# Mutating a nanobody against a DUF86 domain-containing protein

The target, a DUF86 domain-containing protein: MQREALKYLYDILAAAEKVQRFVAGSSEDDYLSDELLQSAVERQFEIIGEAIGKLHKIAPDEAERFVDYKKMIAFRNVLIHGYATIDPVIVWGVVESNLNDVLNQAREALSAD

The starting nanobody, numbered sequentially along its chain: EVKLVESGGGLVQPGGSLRLSCAASGRTDMLLLVGWYRQTPGKQRDLVAGITLFGKLTYGDSVKGRFTISRDNTKNTVYLQMNSLKPEDTAVYYCAALDIGPDQTSVSQYWGQGTQVTVSS

Modelled complex:
């Protein structure tokens, strides 16, 4: 695996692990009422989506192993370029439905190398 | 562009059930949210139930345990199963979609025409 591809995989893992730590012990209601936590989590999903996009350019097979990788890239673009603040319910939905898959795939890809 | 057409509203007795359908057409694979809002006269539209971009189901507190949202991707249709209906559920129900634009730099909100649900003896 290329050195650059390993860098992007590590960036994905590190950002996903930060989200996991940031939301540890938080309920949905806790998240919805905590603007600082919301901003921190959004920043990490921006990093994840950018790194998946860059990984896709140089190692598409690796990037495509991430479940719903196109949606992750699109989500980053909305976070960066959105016309207004994203409803935190939507971001929390990504945490609950996708974060563990991202963690597991990044760990698997890095352990195989 | 997303087009939304609701059906299934009507008059029902308290404790009864209804199933709403929302047929979606157009580009539907990049919806940040698709689901149902409801509005009573003089109030804002409130989220009843939704499906987020990655498939998470979300419900308003007053309908949890009674309403179920689901999606049939082969028909591009979103359903709201409403059980144990109460007079307080009387409202116009709107299907809504929050769509990521094709260039992914904008977000558009689309609404159906609304369908009346009346819960009365």
């Amino acid at each position: 695996m290329q050195r650059e591809a390993l860098k992007y995989l590590y960036d994905i893992l590190a950002a996903a692990e930060k989200v996991q730590r940031f939301v540890a012990g938080s309920s949905e209601d806790d998240y919805l009422s905590d603007e600082l936590l919301q901003s921190a989590v959004e920043r990490q999903f921006e990093i994840i989506g950018e790194a998946i996009g860059k990984l896709h350019k140089i190692a598409p097979d690796e990037a495509e192993r991430f479940v719903d990788y196109k949606k992750m890239i699109a989500f980053r673009n909305v976070l960066i370029h959105g016309y207004a603040t994203i409803d935190p319910v939507i971001v929390w939905g990504v945490v609950e439905s996708n974060l563990n898959d991202v963690l597991n795939q990044a760990r698997e890809a890095l352990s195989a190398d | 562009e997303v087009k939304l057409v609701e059906s299934g509203g009507g008059l029902v007795q308290p404790g009864g059930s209804l199933r709403l359908s929302c047929a979606a057409s157009g580009r539907t694979d990049m919806l940040l949210l698709v689901g149902w809002y409801r509005q009573t006269p003089g109030k804002q539209r409130d989220l009843v139930a939704g499906i987020t971009l990655f498939g998470k189901l979300t419900y308003g507190d007053s309908v949890k345990g009674r309403f179920t949202i689901s999606r049939d991707n082969t028909k591009n249709t979103v359903y709201l199963q409403m059980n144990s209906l109460k007079p307080e559920d009387t409202a116009v129900y709107y299907c809504a979609a929050l769509d990521i634009g094709p260039d992914q730099t904008s977000v558009s909100q689309y609404w159906g025409q609304g369908t009346q649900v009346t819960v009365s003896s």

However plausible they look, the structures and binding effects here are predictions, not measurements.

## T58I + L98T

Is T58I + L98T a good idea or a bad idea for binding? A good one: predicted affinity rises. In CDR2, isoleucine keeps threonine's contact with target V89 and may be a better nonpolar match for it. In CDR3, L98 grazes target I90, whereas T98 has no lasting partner. Neither mutation can take the credit alone, and both enter the template, the best design so far and the base for further mutations.

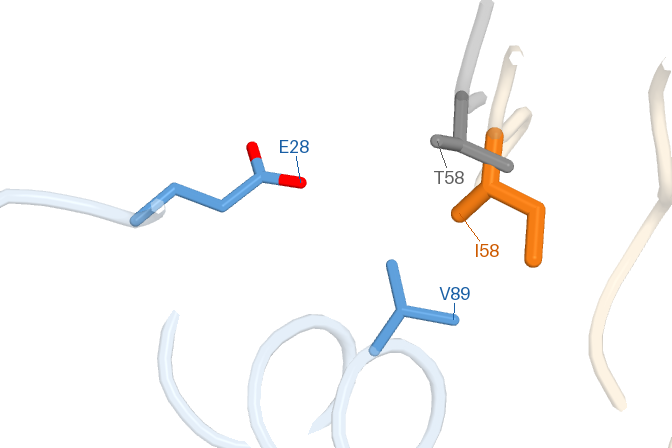
T58I near target E28 and V89, with the old side chain gray, the new one orange and target residues blue. In every panel, a dashed line is a polar contact in that particular model; some don't hold up in repeat predictions, and the text doesn't count them.

## F54W

Does F54W loosen the nanobody's hold? Yes, the predicted hold is far weaker than the template's. F54 in CDR2 nestles among target D68, K71, M72, F75, V94 and N98. With tryptophan there, the nanobody cannot be placed reliably, perhaps because the double ring is too big for the space.

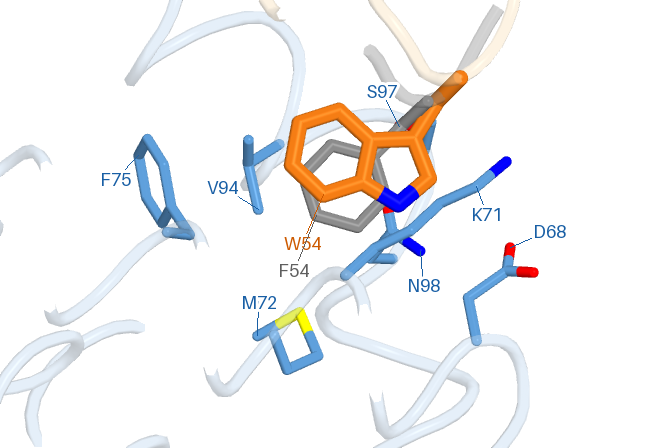
F54W among target D68, K71, M72, F75, V94 and N98.

## L53W

Does L53W match, exceed or fall short of the template's binding? It is predicted to fall far short. This CDR2 position keeps its contact and backbone hydrogen bond with target K71, and tryptophan also reaches A74. But binder M30, L32 and V107 lose touch with target K71, F75 and V78, respectively. Making room for the ring seems to unsettle the wider interface.

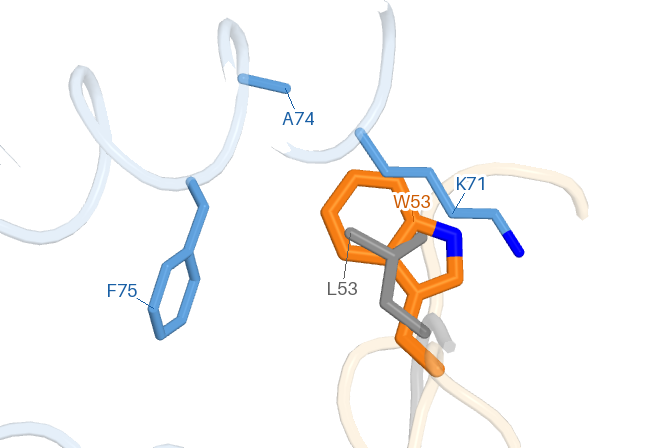
L53W beside target K71, A74 and F75.

## L53V + F54L + I58V

Is L53V + F54L + I58V likely to harm binding? Yes, the expected harm is severe. Three CDR2 side chains shrink together: L53 against target K71, F54 in its pocket and I58 against target V89. No trustworthy complex emerges, so lost hydrophobic packing is only a possible explanation.

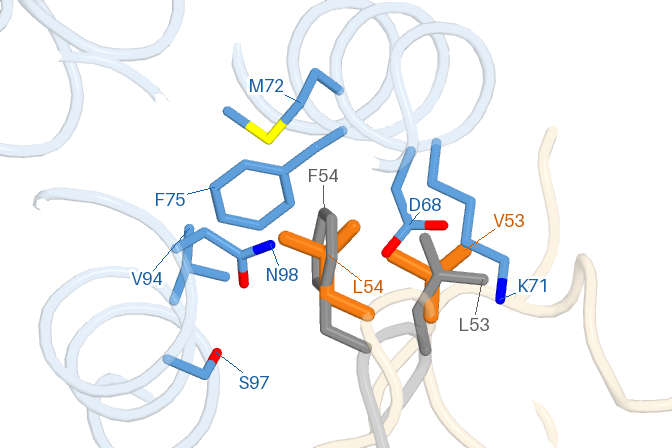
F54L and L53V with target residues including K71, M72, F75 and V94.

## Q104R

What about Q104R, good idea or bad? Bad, as predicted binding drops sharply. Q104 in CDR3 rests against target A74 and N77 and hydrogen-bonds to the latter. Longer, positively charged arginine may suit this stretch of helix less well than a neutral amide, but the mutant's placement is too uncertain to tell.

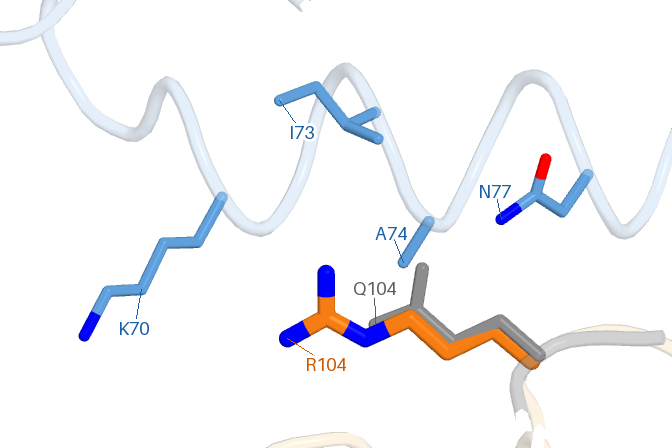
Q104R near target K70, I73, A74 and N77.

## M30E + L33W

Does M30E + L33W reduce the grip on the target? Yes, the computed grip is greatly reduced. In the template's CDR1, M30 lies against target K71 and L33 against target I90. Glutamate might seem a natural partner for lysine, but burying a charge is costly, and tryptophan may crowd its neighbors. Without a dependable structure, the cause stays open.

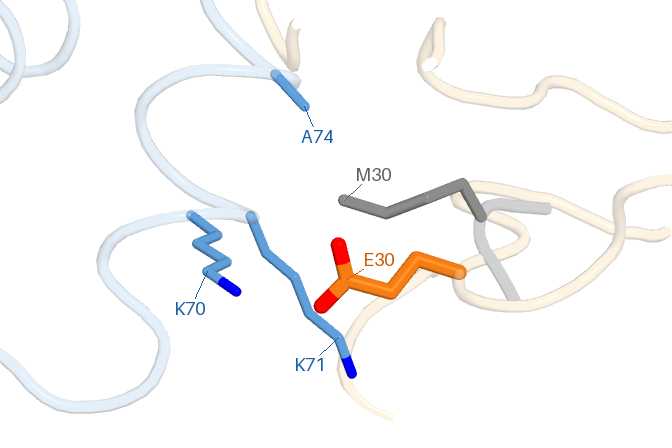
M30E beside target K70, K71 and A74.

## K56Y

Does the K56Y design equal, beat or trail the template? It beats it by a wide predicted margin. K56 in CDR2 forms a salt bridge with target E96. Tyrosine gives that up but still touches E96, spreads across target E28, W92 and G93, and hydrogen-bonds to E28. A broad ring with a polar tip appears to suit this helical surface better than a flexible, charged chain.

Elsewhere, binder M30 gains target A74, and binder L53 replaces F54 against target F75. Binder L33 leaves target I90, and binder D61 no longer sits near the like-charged target D29. Y56 joins the template.

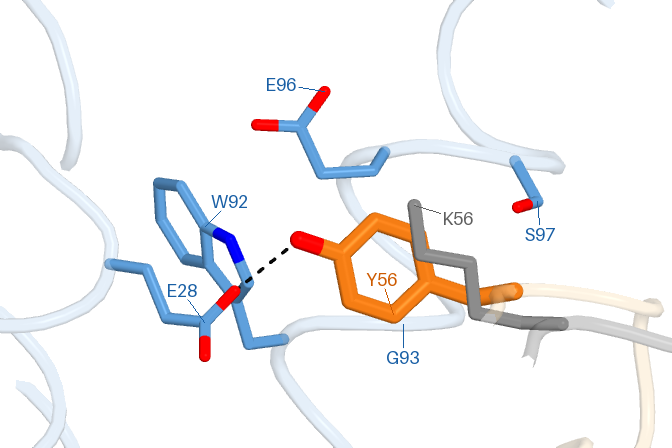
K56Y with target E28, W92, G93, E96 and S97.

## L32Y

Is L32Y likely to hurt binding? Yes, a large loss is predicted. L32 in CDR1 sits against target F75 and I90. Tyrosine keeps I90 but trades F75 for V78, while binder M30 loses target K70 and A74, and target F75 passes from binder L53 back to F54. This greasy patch probably prefers a smaller, wholly nonpolar side chain.

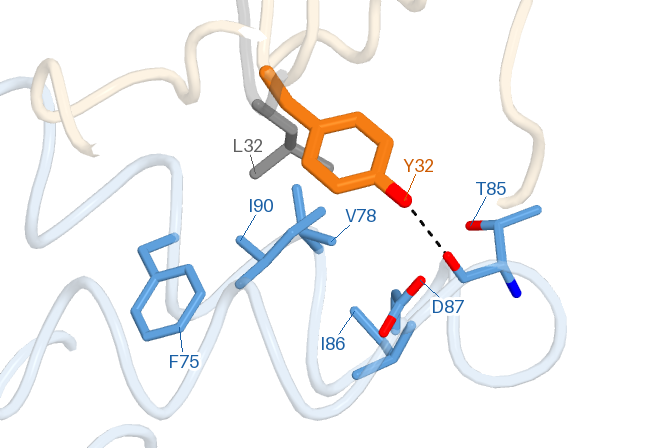
L32Y among target residues including F75, V78, I86 and I90.

## T28V + T98L + P102A

Is T28V + T98L + P102A a good move or a bad one? Neither, really: predicted binding holds about steady, and the template stays. Binder positions 28 in CDR1 and 102 in CDR3 have no stable contact with the target before or after, and the restored L98 only brushes target I90.

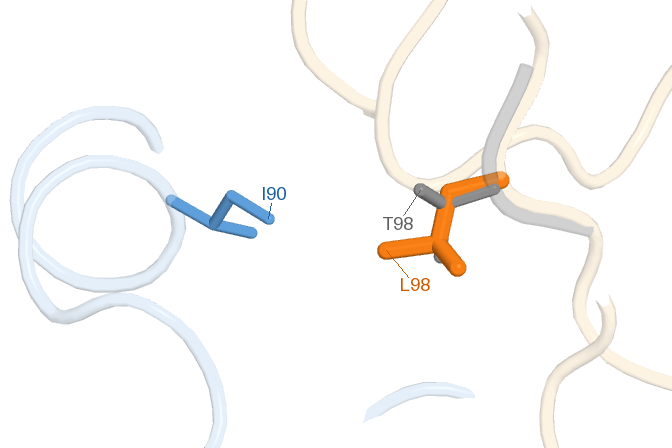
T98L near target I90.

## V34I + D103S

Does V34I + D103S weaken the hold? No, the modelled hold is essentially unaffected, and neither mutation is kept. CDR1 gains a carbon and CDR3 loses a negative charge, but neither the old nor the new side chains consistently reach the target.

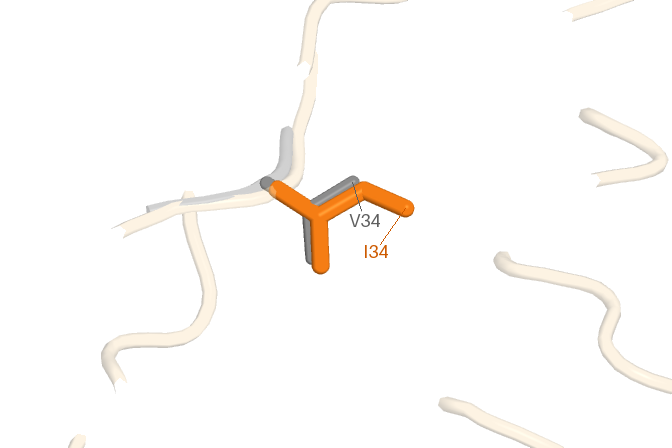
V34I, with no target residue close enough to draw.

## L31M + G101S

Does L31M + G101S retain the template's binding, improve on it or lose ground? It is predicted to roughly retain it, so the template is unchanged. Binder positions 31 in CDR1 and 101 in CDR3 lack a regular target partner in either version, which may explain their tolerance.

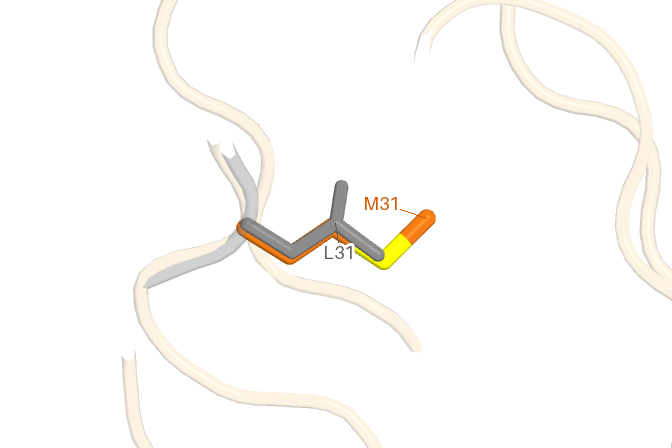
L31M, with no target residue near enough to show.

## L32W + Y56N + I58F

Is L32W + Y56N + I58F likely to be harmful? Yes, predicted binding is far worse. W32 adds target V78 and I86 to leucine's contacts, and F58 reaches target I90 as well as V89. N56 hydrogen-bonds to target S97 and the G93 backbone, but loses tyrosine's contacts with E28, W92 and E96.

The nanobody also shifts, and its M30 parts from target K71 and A74. The new contacts may come at the expense of the overall fit, though no single mutation can be blamed.

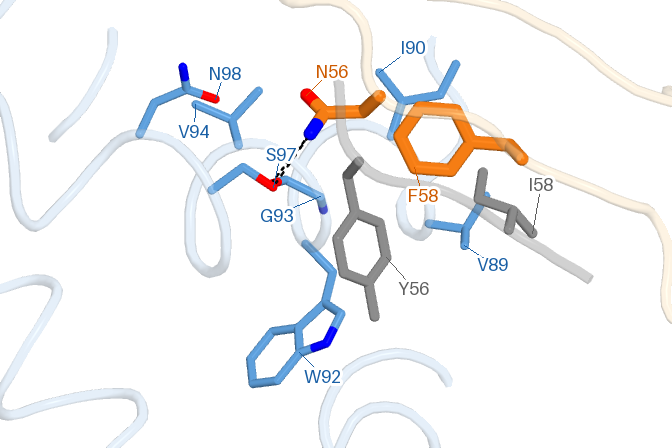
Y56N and I58F with target residues including V89, I90, W92, G93 and S97.

## T98L + D99A + D103S

And T98L + D99A + D103S, good idea or bad? Good: predicted affinity rises, and all three CDR3 mutations enter the template. The contacts do not explain the gain, since L98 merely skims target I90 and positions 99 and 103 have no persistent partner before or after. Shedding two negative charges might alter the loop's shape or electrostatics. T98L and D103S each appear in an earlier neutral design, which hints at D99A or the combination without isolating either.

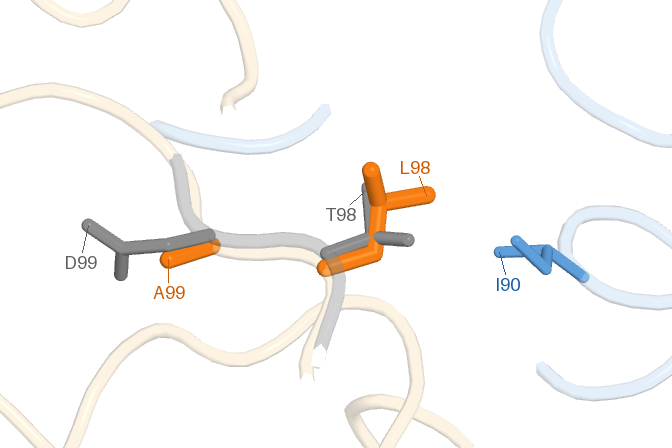
T98L and D99A with target I90.

## L32I + F54M

Does L32I + F54M make the nanobody hold on less well? Yes, much less well, according to the prediction. Isoleucine moves the branch point of the side chain that meets target F75 and I90, while methionine replaces the rigid ring beside target M72 and V94 with a flexible chain. The complex cannot be modelled with confidence, but shape seems to matter beyond greasiness alone.

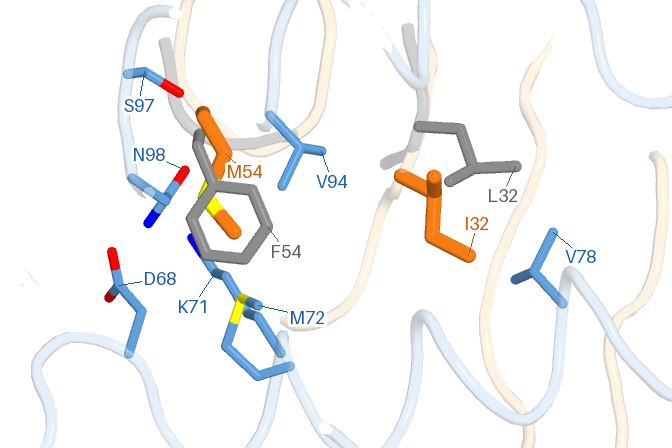
F54M and L32I with target residues including K71, M72, V78 and V94.

## T105L

Does T105L bind as well as the template, better or worse? About as well, in the prediction, and it is not carried forward. Threonine and leucine at this CDR3 position both lean on target H81, suggesting that the hydroxyl is dispensable.

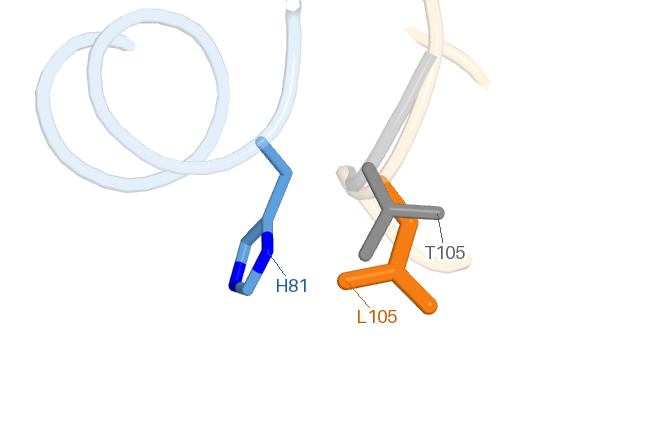
T105L beside target H81.

## V107F

Is V107F likely to damage binding? No, it is expected to be about neutral. In CDR3, valine touches target V78, while the longer phenylalanine reaches target A84 and I86 instead. One hydrophobic contact seems to make up for another, and the template keeps V107.

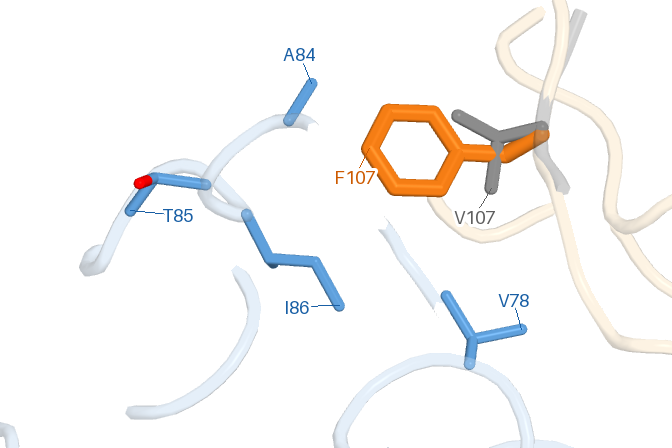
V107F near target V78, A84, T85 and I86.

## L32W + Q104F

Is L32W + Q104F a good or bad idea for binding? A bad one, with a steep predicted drop. W32 meets target V78 in place of F75 and I90. F104 turns to target K70 and I73, giving up A74 and the hydrogen bond to N77. The nanobody settles differently, and its M30 loses target K70, K71 and A74. Either ring, or both, may be pushing it out of position.

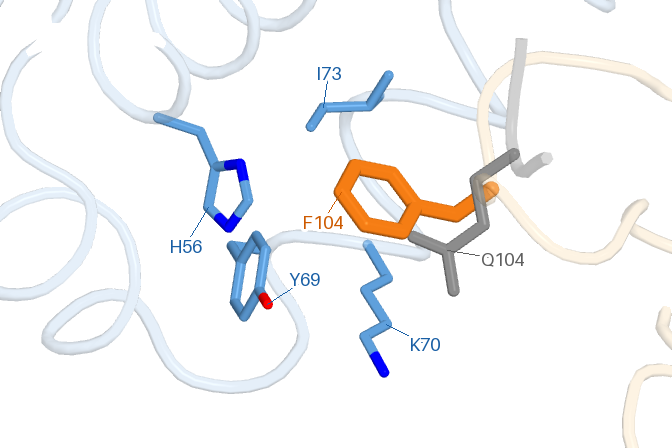
Q104F near target H56, Y69, K70 and I73, with the old binder overlaid on the new pose.

## What this target wants from a binder

The best design overall carries K56Y + T58I + D99A + D103S, with position 98 back to leucine. It is predicted to bind far better than the starting nanobody, through a confidently modelled interface.

Its sequence: EVKLVESGGGLVQPGGSLRLSCAASGRTDMLLLVGWYRQTPGKQRDLVAGITLFGYLIYGDSVKGRFTISRDNTKNTVYLQMNSLKPEDTAVYYCAALAIGPSQTSVSQYWGQGTQVTVSS

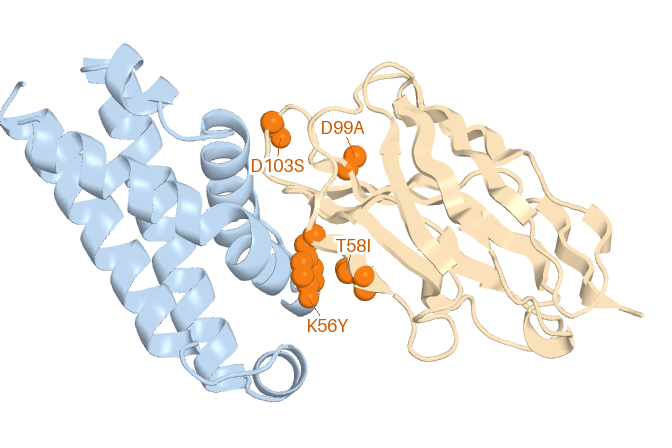
The final complex, with the target pale blue, the binder pale orange and side chains that differ from the start as orange spheres.

The predictions favor a close fit of CDR2 to the target's helices. Binder position 54 prefers phenylalanine, set among target D68, K71, M72, V94 and N98. Position 56 prefers tyrosine, the clearest single gain, with a ring to cover target W92, G93 and E96 and a hydroxyl for E28. Alongside them, medium-sized nonpolar side chains do well: binder L53 on target K71 and F75, and binder I58 on target V89.

In CDR1, the predictions favor keeping M30 against target K70, K71 and A74, and L32 against target F75 and I90. In CDR3, they favor the neutral amide of Q104 for its hydrogen bond to target N77. Binder I100 touches target A74 and V78 but is never varied, while positions 105 and 107 tolerate the larger nonpolar residues tried. A less acidic CDR3 may also help.

The changes to avoid are bulkier aromatics at binder positions 32, 53 and 54, arginine at 104, and shrinking several CDR2 side chains at once. On this surface, a bigger residue can gain contacts of its own and still lower predicted affinity.